The target is a bacterial DUF4160 domain-containing protein.

Target sequence: MFSSFDGVRIYIYPRDHNPAHFHAYYAEYEALINSRTLEIMVGELPGKQLKRVLKWAGLVQNELLDEFIRLQQL

Starting nanobody, numbered sequentially along the chain: QVQLQESGGGLVQPGGSLRLSCAASGDISRITFMGWYRQSPGKQRELVATITKRGKENHVYSVKGRFTISRENAKNAWYLQMNSLKPEDTGVYYCHAGVIFRPLSWGQGTQVTVSS

Here is the predicted structure of the unmutated complex.
Amino acid sequence: MFSSFDGVRIYIYPRDHNPAHFHAYYAEYEALINSRTLEIMVGELPGKQLKRVLKWAGLVQNELLDEFIRLQQL
Amino acid sequence: QVQLQESGGGLVQPGGSLRLSCAASGDISRITFMGWYRQSPGKQRELVATITKRGKENHVYSVKGRFTISRENAKNAWYLQMNSLKPEDTGVYYCHAGVIFRPLSWGQGTQVTVSS
């Protein structure tokens, strides 16, 4: 688990597909969000949670990218 | 674990149609969304279409209006109806599923070839 806040859990997985992305989970929802563009690639989140996640991701974007790159080398 | 099995690929002429199917088994209650990626030779996989549990659809711009994704909950299956096929649609098509707290689950892929 990369981060957790407000019932949201953020995961970045080893040996995952490109482009660089993270998984955001909230209740039964999942969205894959591009770490470079901060746009949803697939899935959905409720609007409030999506806004919160995107705001947070903008603050830690370099860390999200670095962790994705590190995990693909494992 | 969730296992995915594709079917329905093949060879068609430009302008033709194919219908791809994907059946899910295993821990299917944890699936969050499902859909299709494709991969042409020498390229990375690209998203084609997805549908969420709540029916939200997403399509890549190049296939919008030509491809339709649908879900059959009773069979734990989803389908990609591909119409007006073009040579650029040629590739290996992978079904995929989002699974809560796991990486995407992927099928083995099915070849689609659009050629004269």
């Amino acid at each position: 688990m990369f981060s957790s806040f407000d019932g949201v859990r953020i995961y970045i997985y080893p040996r995952d597909h490109n482009p660089a992305h993270f998984h955001a989970y909230y209740a039964e929802y999942e969205a894959l969000i591009n770490s470079r563009t901060l746009e949803i690639m697939v899935g959905e989140l409720p609007g409030k949670q999506l806004k919160r996640v995107l705001k947070w991701a903008g603050l830690v974007q370099n860390e999200l990218l670095d962790e994705f790159i590190r995990l693909q080398q494992l | 674990q969730v296992q995915l099995q594709e079917s329905g690929g093949g060879l068609v002429q430009p302008g033709g149609s194919l219908r791809l199917s994907c059946a899910a088994s295993g821990d299917i209650s944890r699936i969050t969304f499902m859909g299709w990626y494709r991969q042409s030779p020498g390229k990375q996989r690209e998203l084609v279409a997805t549908i969420t549990k709540r029916g939200k659809e997403n399509h890549v711009y190049s296939v919008k209006g030509r491809f339709t994704i649908s879900r059959e909950n009773a069979k734990n299956a989803w389908y990609l109806q591909m119409n007006s096929l073009k040579p650029e649609d040629t590739g290996v098509y992978y079904c995929h599923a989002g699974v809560i707290f796991r990486p995407l689950s992927w099928g083995q892929g099915t070849q689609v070839t659009v050629s004269s």

All structures and outcomes described here are computed predictions, not measurements.

## Round 1: position 100

Benchmarked against the starting design, the p.Ile100Met variant ranks higher for predicted binding. In the binder's CDR3 loop, both the old and new residues rest against target Tyr25. Methionine is longer, unbranched and more flexible, so it may fit the aromatic ring more comfortably. The gain comes even though framework Tyr37 loses its hold on target His17. This variant becomes the current lead.

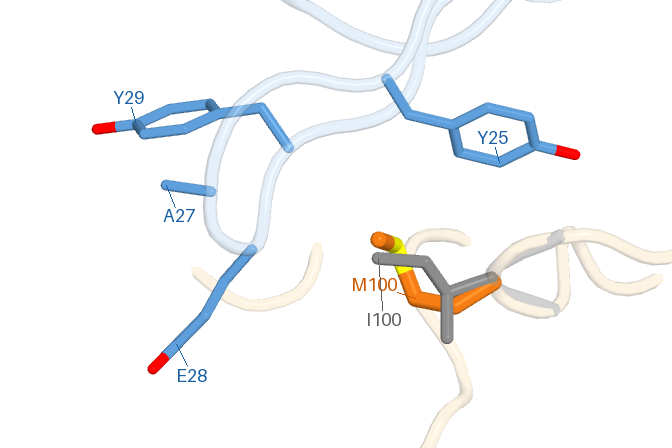
The p.Ile100Met change near target Tyr25 and Glu28, with the old side chain gray, the new one orange and target residues blue. These views use one predicted model apiece and draw its polar contacts as dashes; the text follows the consensus of the predictions, so the two can differ.

## Round 2: positions 101 and 104

Binding-wise, the p.Phe101Val/p.Leu104Phe variant is predicted to be severely impaired. In the current lead's CDR3, Phe101 lies against target Arg9, Tyr11 and Tyr25, while Leu104 meets target His17 and Leu32. The variant cannot be placed reliably on the target. Losing the broad ring at 101 is a plausible cause, but this round cannot separate the changes. Neither is kept.

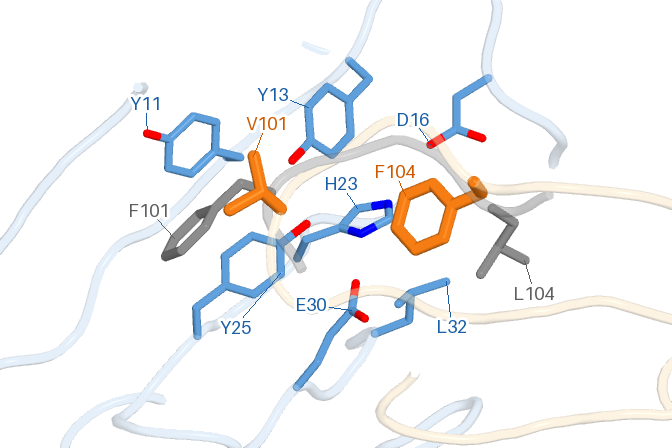
The p.Phe101Val/p.Leu104Phe variant laid onto the earlier pose, near target Tyr11, Tyr13, Tyr25 and Leu32.

## Round 3: position 104

Once p.Leu104Phe is made alone, the binder is expected to grip the target about as tightly as the current lead does. Phenylalanine keeps leucine's contacts with target His17 and Leu32 and also reaches Val42. Binder Tyr37 regains target His17, while binder Val99 loses a backbone hydrogen bond to target Glu30. The change is not adopted, but its neutrality points to p.Phe101Val as the main problem in round 2.

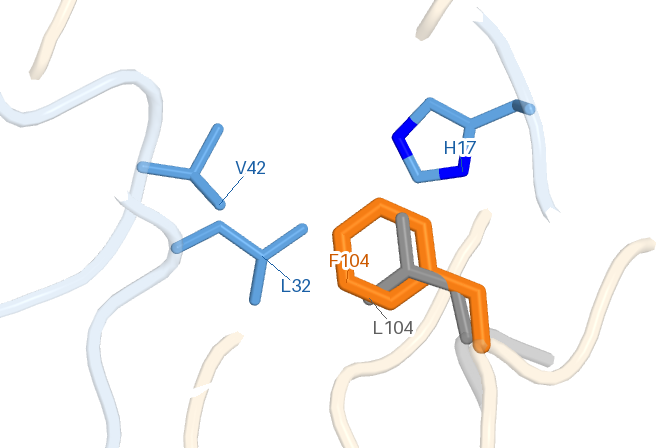
The p.Leu104Phe change beside target His17, Leu32 and Val42.

## Round 4: position 100

Compared with the current lead, the p.Met100Val variant ranks lower for predicted binding. Methionine sits against target Tyr25, whereas the shorter valine only grazes it. Binder Arg54 gains a salt bridge to target Glu28, but the Val99 backbone bond is lost. Together with round 1, this suggests that position 100 benefits from reach. Met100 stays.

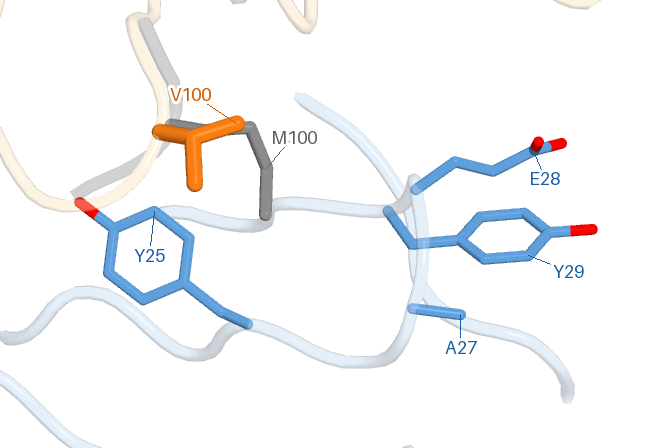
The p.Met100Val change near target Tyr25 and Glu28.

## Round 5: position 33

In terms of predicted binding, the p.Phe33Val variant is essentially unchanged. In CDR1, Phe33 covers target Glu30, Leu32, Val42 and Gly43, while valine retains only Val42 and Gly43. Binder Tyr37 picks up target His17 and Val42, which may compensate, although binder Leu47 and Val99 lose contacts. A ring at 33 therefore seems dispensable. The current lead stands.

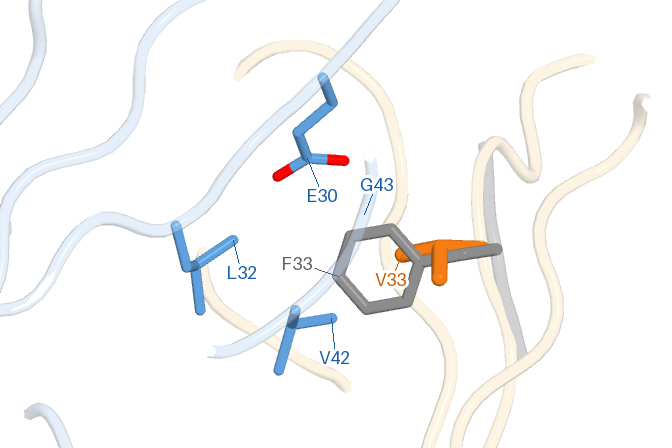
The p.Phe33Val change near target Glu30, Leu32, Val42 and Gly43.

## Round 6: position 98

With p.Gly98Lys in place, the binder is predicted to hold the target more loosely than the current lead does. This CDR3 glycine hardly reaches target Glu30. Lysine forms a salt bridge with it, hydrogen-bonds to target Tyr25 and lies against Leu32. However, binder Phe33 loses target Leu32, and binder Thr52 loses its contact with target Gly43 and its hydrogen bond to Glu44. Making room for lysine apparently costs more than its new bonds repay, and Gly98 remains.

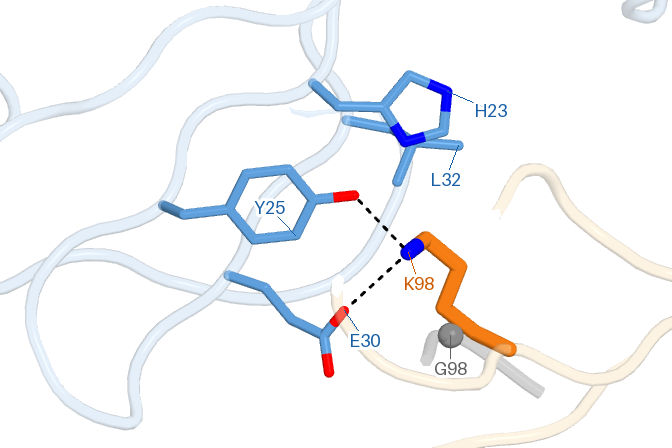
The p.Gly98Lys change among target His23, Tyr25, Glu30 and Leu32.

## Round 7: position 104

Set against the current lead, the p.Leu104Trp variant ranks far lower for predicted binding. Tryptophan touches target His17, Leu32 and Val42, just as phenylalanine does. This time, though, binder Phe101 and Arg102 lose backbone hydrogen bonds to target Tyr13 and Tyr25, respectively, and the Val99 bond also goes. The larger ring system probably pushes CDR3 out of position. The change is discarded.

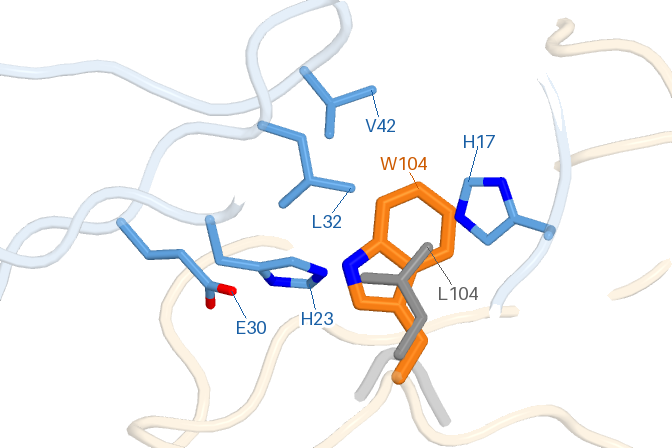
The p.Leu104Trp change near target His17, His23, Leu32 and Val42.

## Round 8: position 101

Predicted binding of the p.Phe101Leu variant is greatly impaired. Phe101 spreads its ring across target Arg9, Tyr11 and Tyr25, and its backbone hydrogen-bonds to Tyr13 and Tyr25. With leucine, no dependable binding arrangement emerges. Since leucine is also hydrophobic, the site appears to need a flat aromatic face, which suits neighboring tyrosine rings and an arginine. Phe101 is retained.

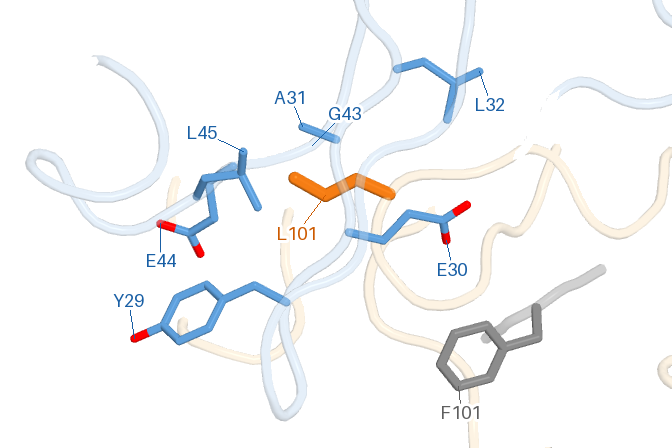
The p.Phe101Leu variant laid onto the earlier pose, with target Tyr29, Glu30, Leu32 and Glu44 drawn.

## Round 9: positions 54 and 104

Once p.Arg54His/p.Leu104Pro is made, the binder is expected to grip the target more tightly than the current lead does. In CDR2, Arg54 rests on target Tyr29, while histidine also meets Glu28 and Glu44. Pro104 trades leucine's partners, target His17 and Leu32, for His23. Binder Tyr37 recovers target His17, and the Val99 backbone bond is lost.

Histidine may fit its patch more snugly, and proline may stiffen CDR3, but their contributions cannot be separated. Both enter the current lead.

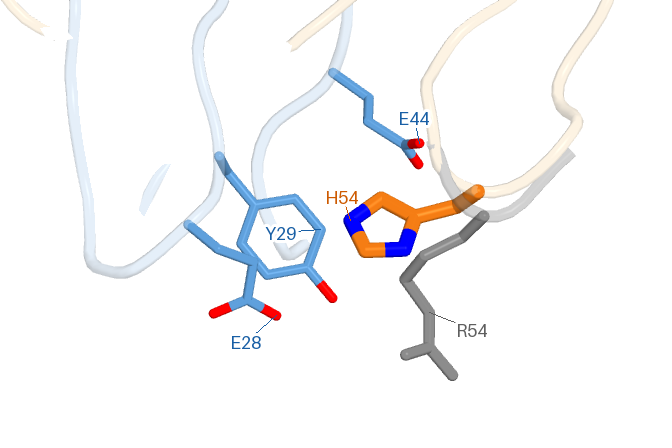
The p.Arg54His change beside target Glu28, Tyr29 and Glu44.

## Round 10: position 102

Benchmarked against the current lead, the p.Arg102Asn variant ranks about equally for predicted binding. Arg102 hydrogen-bonds to target Tyr13 through its backbone. Asparagine preserves that bond and adds a backbone bond to target Tyr25. This CDR3 position seems to work through its main chain, which would explain why side-chain length and charge matter little. Arg102 stays.

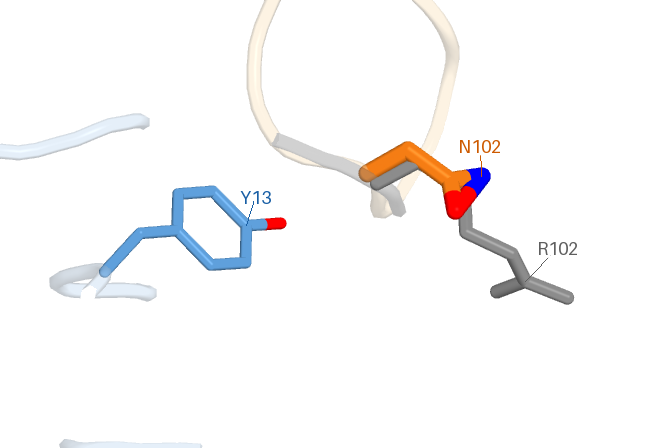
The p.Arg102Asn change next to target Tyr13.

## Round 11: positions 54, 100 and 104

Binding-wise, the p.His54Trp/p.Met100Asn/p.Pro104Arg variant is predicted to be heavily impaired. It has no trustworthy placement, so its contacts are unknown. Tryptophan adds bulk where His54 meets target Glu28, Tyr29 and Glu44. Asparagine is short and polar where Met100 covers target Tyr25 and Glu28, and arginine brings length and charge where Pro104 meets target His23. Any of these could be responsible, and none is kept.

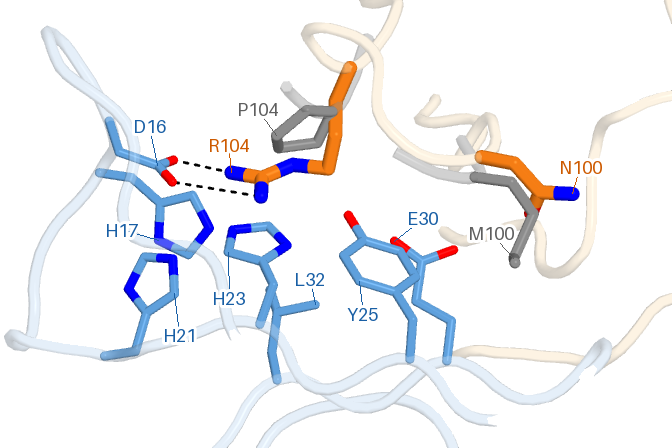
The p.Met100Asn/p.Pro104Arg changes near target His17, His23, Tyr25 and Glu30.

## Round 12: positions 33, 52 and 98

With p.Phe33Leu/p.Thr52Ser/p.Gly98Gln, the binder is expected to hold the target far more loosely than the current lead does. Beforehand, Phe33 covers target Glu30, Leu32 and Val42, CDR2 Thr52 lies along target Gly43 and hydrogen-bonds to Glu44, and Gly98 skims target Glu30. Afterward, the binder's position is too uncertain to interpret. Given rounds 5 and 6, crowding at 98 is a likelier cause than the lost ring at 33, although serine's effect is unknown. The current lead stands.

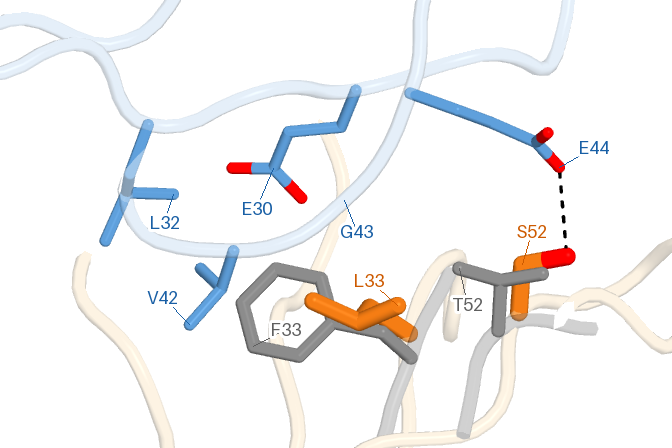
The p.Phe33Leu/p.Thr52Ser changes near target Leu32, Val42, Gly43 and Glu44.

## Round 13: positions 100 and 103

Relative to the current lead, the p.Met100Ile/p.Pro103Phe variant ranks much lower for predicted binding. Isoleucine keeps methionine's contacts with target Tyr25 and Glu28. In CDR3, Pro103 touches target Tyr13, and phenylalanine extends to Arg15 and Asp16 as well. Binder Phe101, however, loses its backbone bond to target Tyr25. Undoing round 1 probably contributes, and a hydrophobic ring may suit these charged neighbors poorly. Neither change is kept.

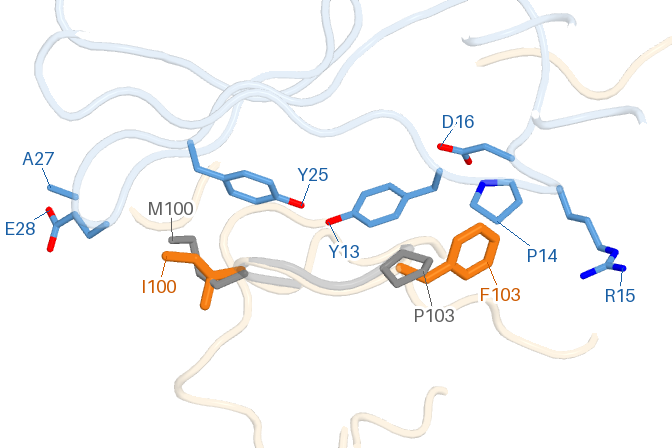
The p.Met100Ile/p.Pro103Phe changes near target Tyr13, Arg15, Asp16, Tyr25 and Glu28.

## Round 14: positions 53 and 104

As for binding, the p.Lys53Arg/p.Pro104Thr variant is predicted to be about unchanged. In CDR2, arginine settles against target Glu28, which lysine only brushes. Thr104 meets target Leu32 in place of His23. The Val99 backbone bond returns, but binder Phe33 loses target Glu30 and binder Tyr37 loses target His17. The gains and losses may simply cancel, and the current lead is retained.

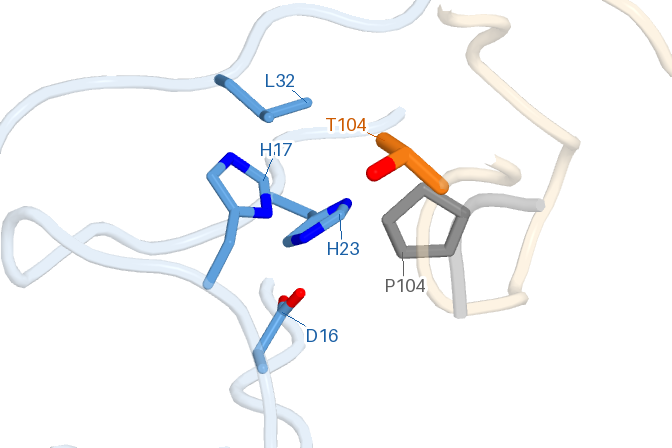
The p.Pro104Thr change near target His17, His23 and Leu32.

## Round 15: positions 32 and 101

Once p.Thr32Glu/p.Phe101Tyr is made, the binder is expected to grip the target much more loosely than the current lead does. In CDR1, Thr32 hydrogen-bonds to target Glu30. Glutamate loses that bond and makes only glancing contact with target Glu28 and Glu30, whose negative charges may repel it. Tyr101 keeps target Tyr11 and Tyr25 and gains a backbone bond to Tyr13, but no longer rests on Arg9. Either change could account for the drop, and both are dropped from further use.

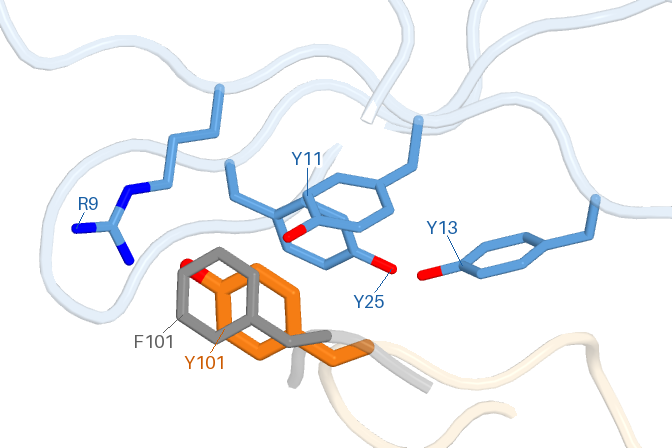
The p.Phe101Tyr change among target Arg9, Tyr11, Tyr13 and Tyr25.

## Round 16: positions 33, 53 and 103

Benchmarked against the current lead, the p.Phe33Tyr/p.Lys53Leu/p.Pro103Arg variant ranks higher for predicted binding. Tyr33 keeps target Leu32 and Val42 and exchanges Glu30 for Gly43. Leu53, like lysine, scarcely meets target Glu28. Arg103 retains proline's contact with target Tyr13, reaches Arg15 and Asp16, and hydrogen-bonds to the backbone of Pro14.

Those interactions may outweigh both the nearby like charge of target Arg15 and the loosening of binder Tyr37 and His54 from target His17 and Glu28. No variant isolates arginine's share, however. All three changes are carried forward.

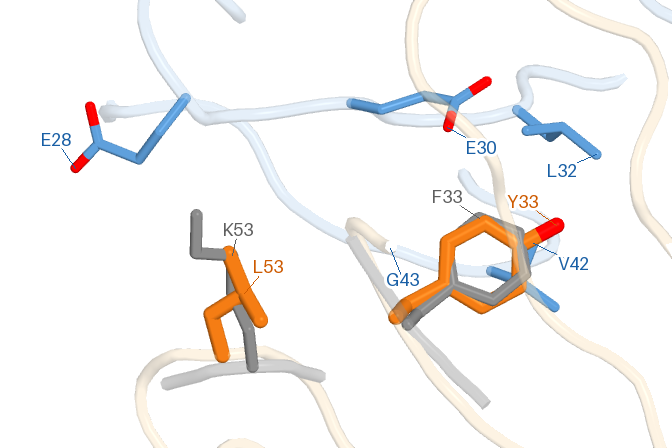
The p.Phe33Tyr/p.Lys53Leu changes near target Glu28, Leu32, Val42 and Gly43.

## The resulting design

The round 16 variant is the best overall and carries p.Phe33Tyr/p.Lys53Leu/p.Arg54His/p.Ile100Met/p.Pro103Arg/p.Leu104Pro. It ranks far above the starting design for predicted binding, although its modelled interface is only moderately certain.

Final sequence: QVQLQESGGGLVQPGGSLRLSCAASGDISRITYMGWYRQSPGKQRELVATITLHGKENHVYSVKGRFTISRENAKNAWYLQMNSLKPEDTGVYYCHAGVMFRRPSWGQGTQVTVSS

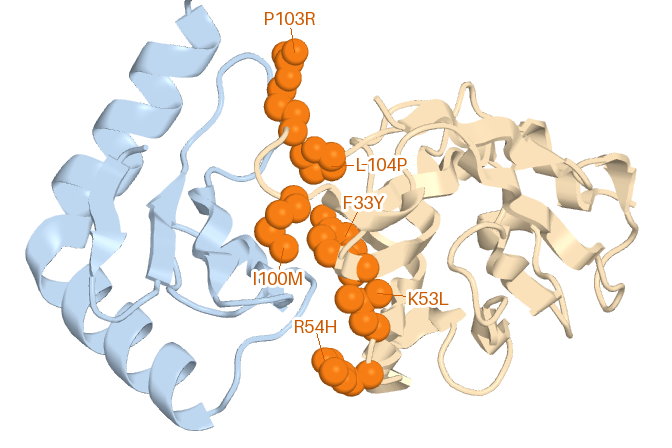
The final complex, with the target pale blue, the binder pale orange and side chains that differ from the start shown as orange spheres.

## What this target wants

The predictions favor a CDR3 seated against the target's tyrosines. Binder position 101 is best served by phenylalanine facing target Arg9, Tyr11 and Tyr25, and position 100 by a long, flexible, nonpolar methionine against Tyr25. Backbone hydrogen bonds from 101 and 102 to target Tyr13 and Tyr25 appear to matter more than the side chain at 102.

Around this core, the favored design keeps small hydroxyl-bearing threonines at 32 and 52, bonded to target Glu30 and Glu44, and a hydrophobic surface at 33 against target Val42. It also has histidine at 54 by target Tyr29, arginine at 103 along the target's Tyr13 to Asp16 loop, and a compact proline at 104 by target His23, though each succeeds only alongside other changes.

The predictions disfavor an aliphatic residue at 101, a short one at 100, lysine in place of Gly98, tryptophan at 104 and, less certainly, a negative charge at 32. Added contacts tend not to help when they come at the expense of the existing hydrogen bonds.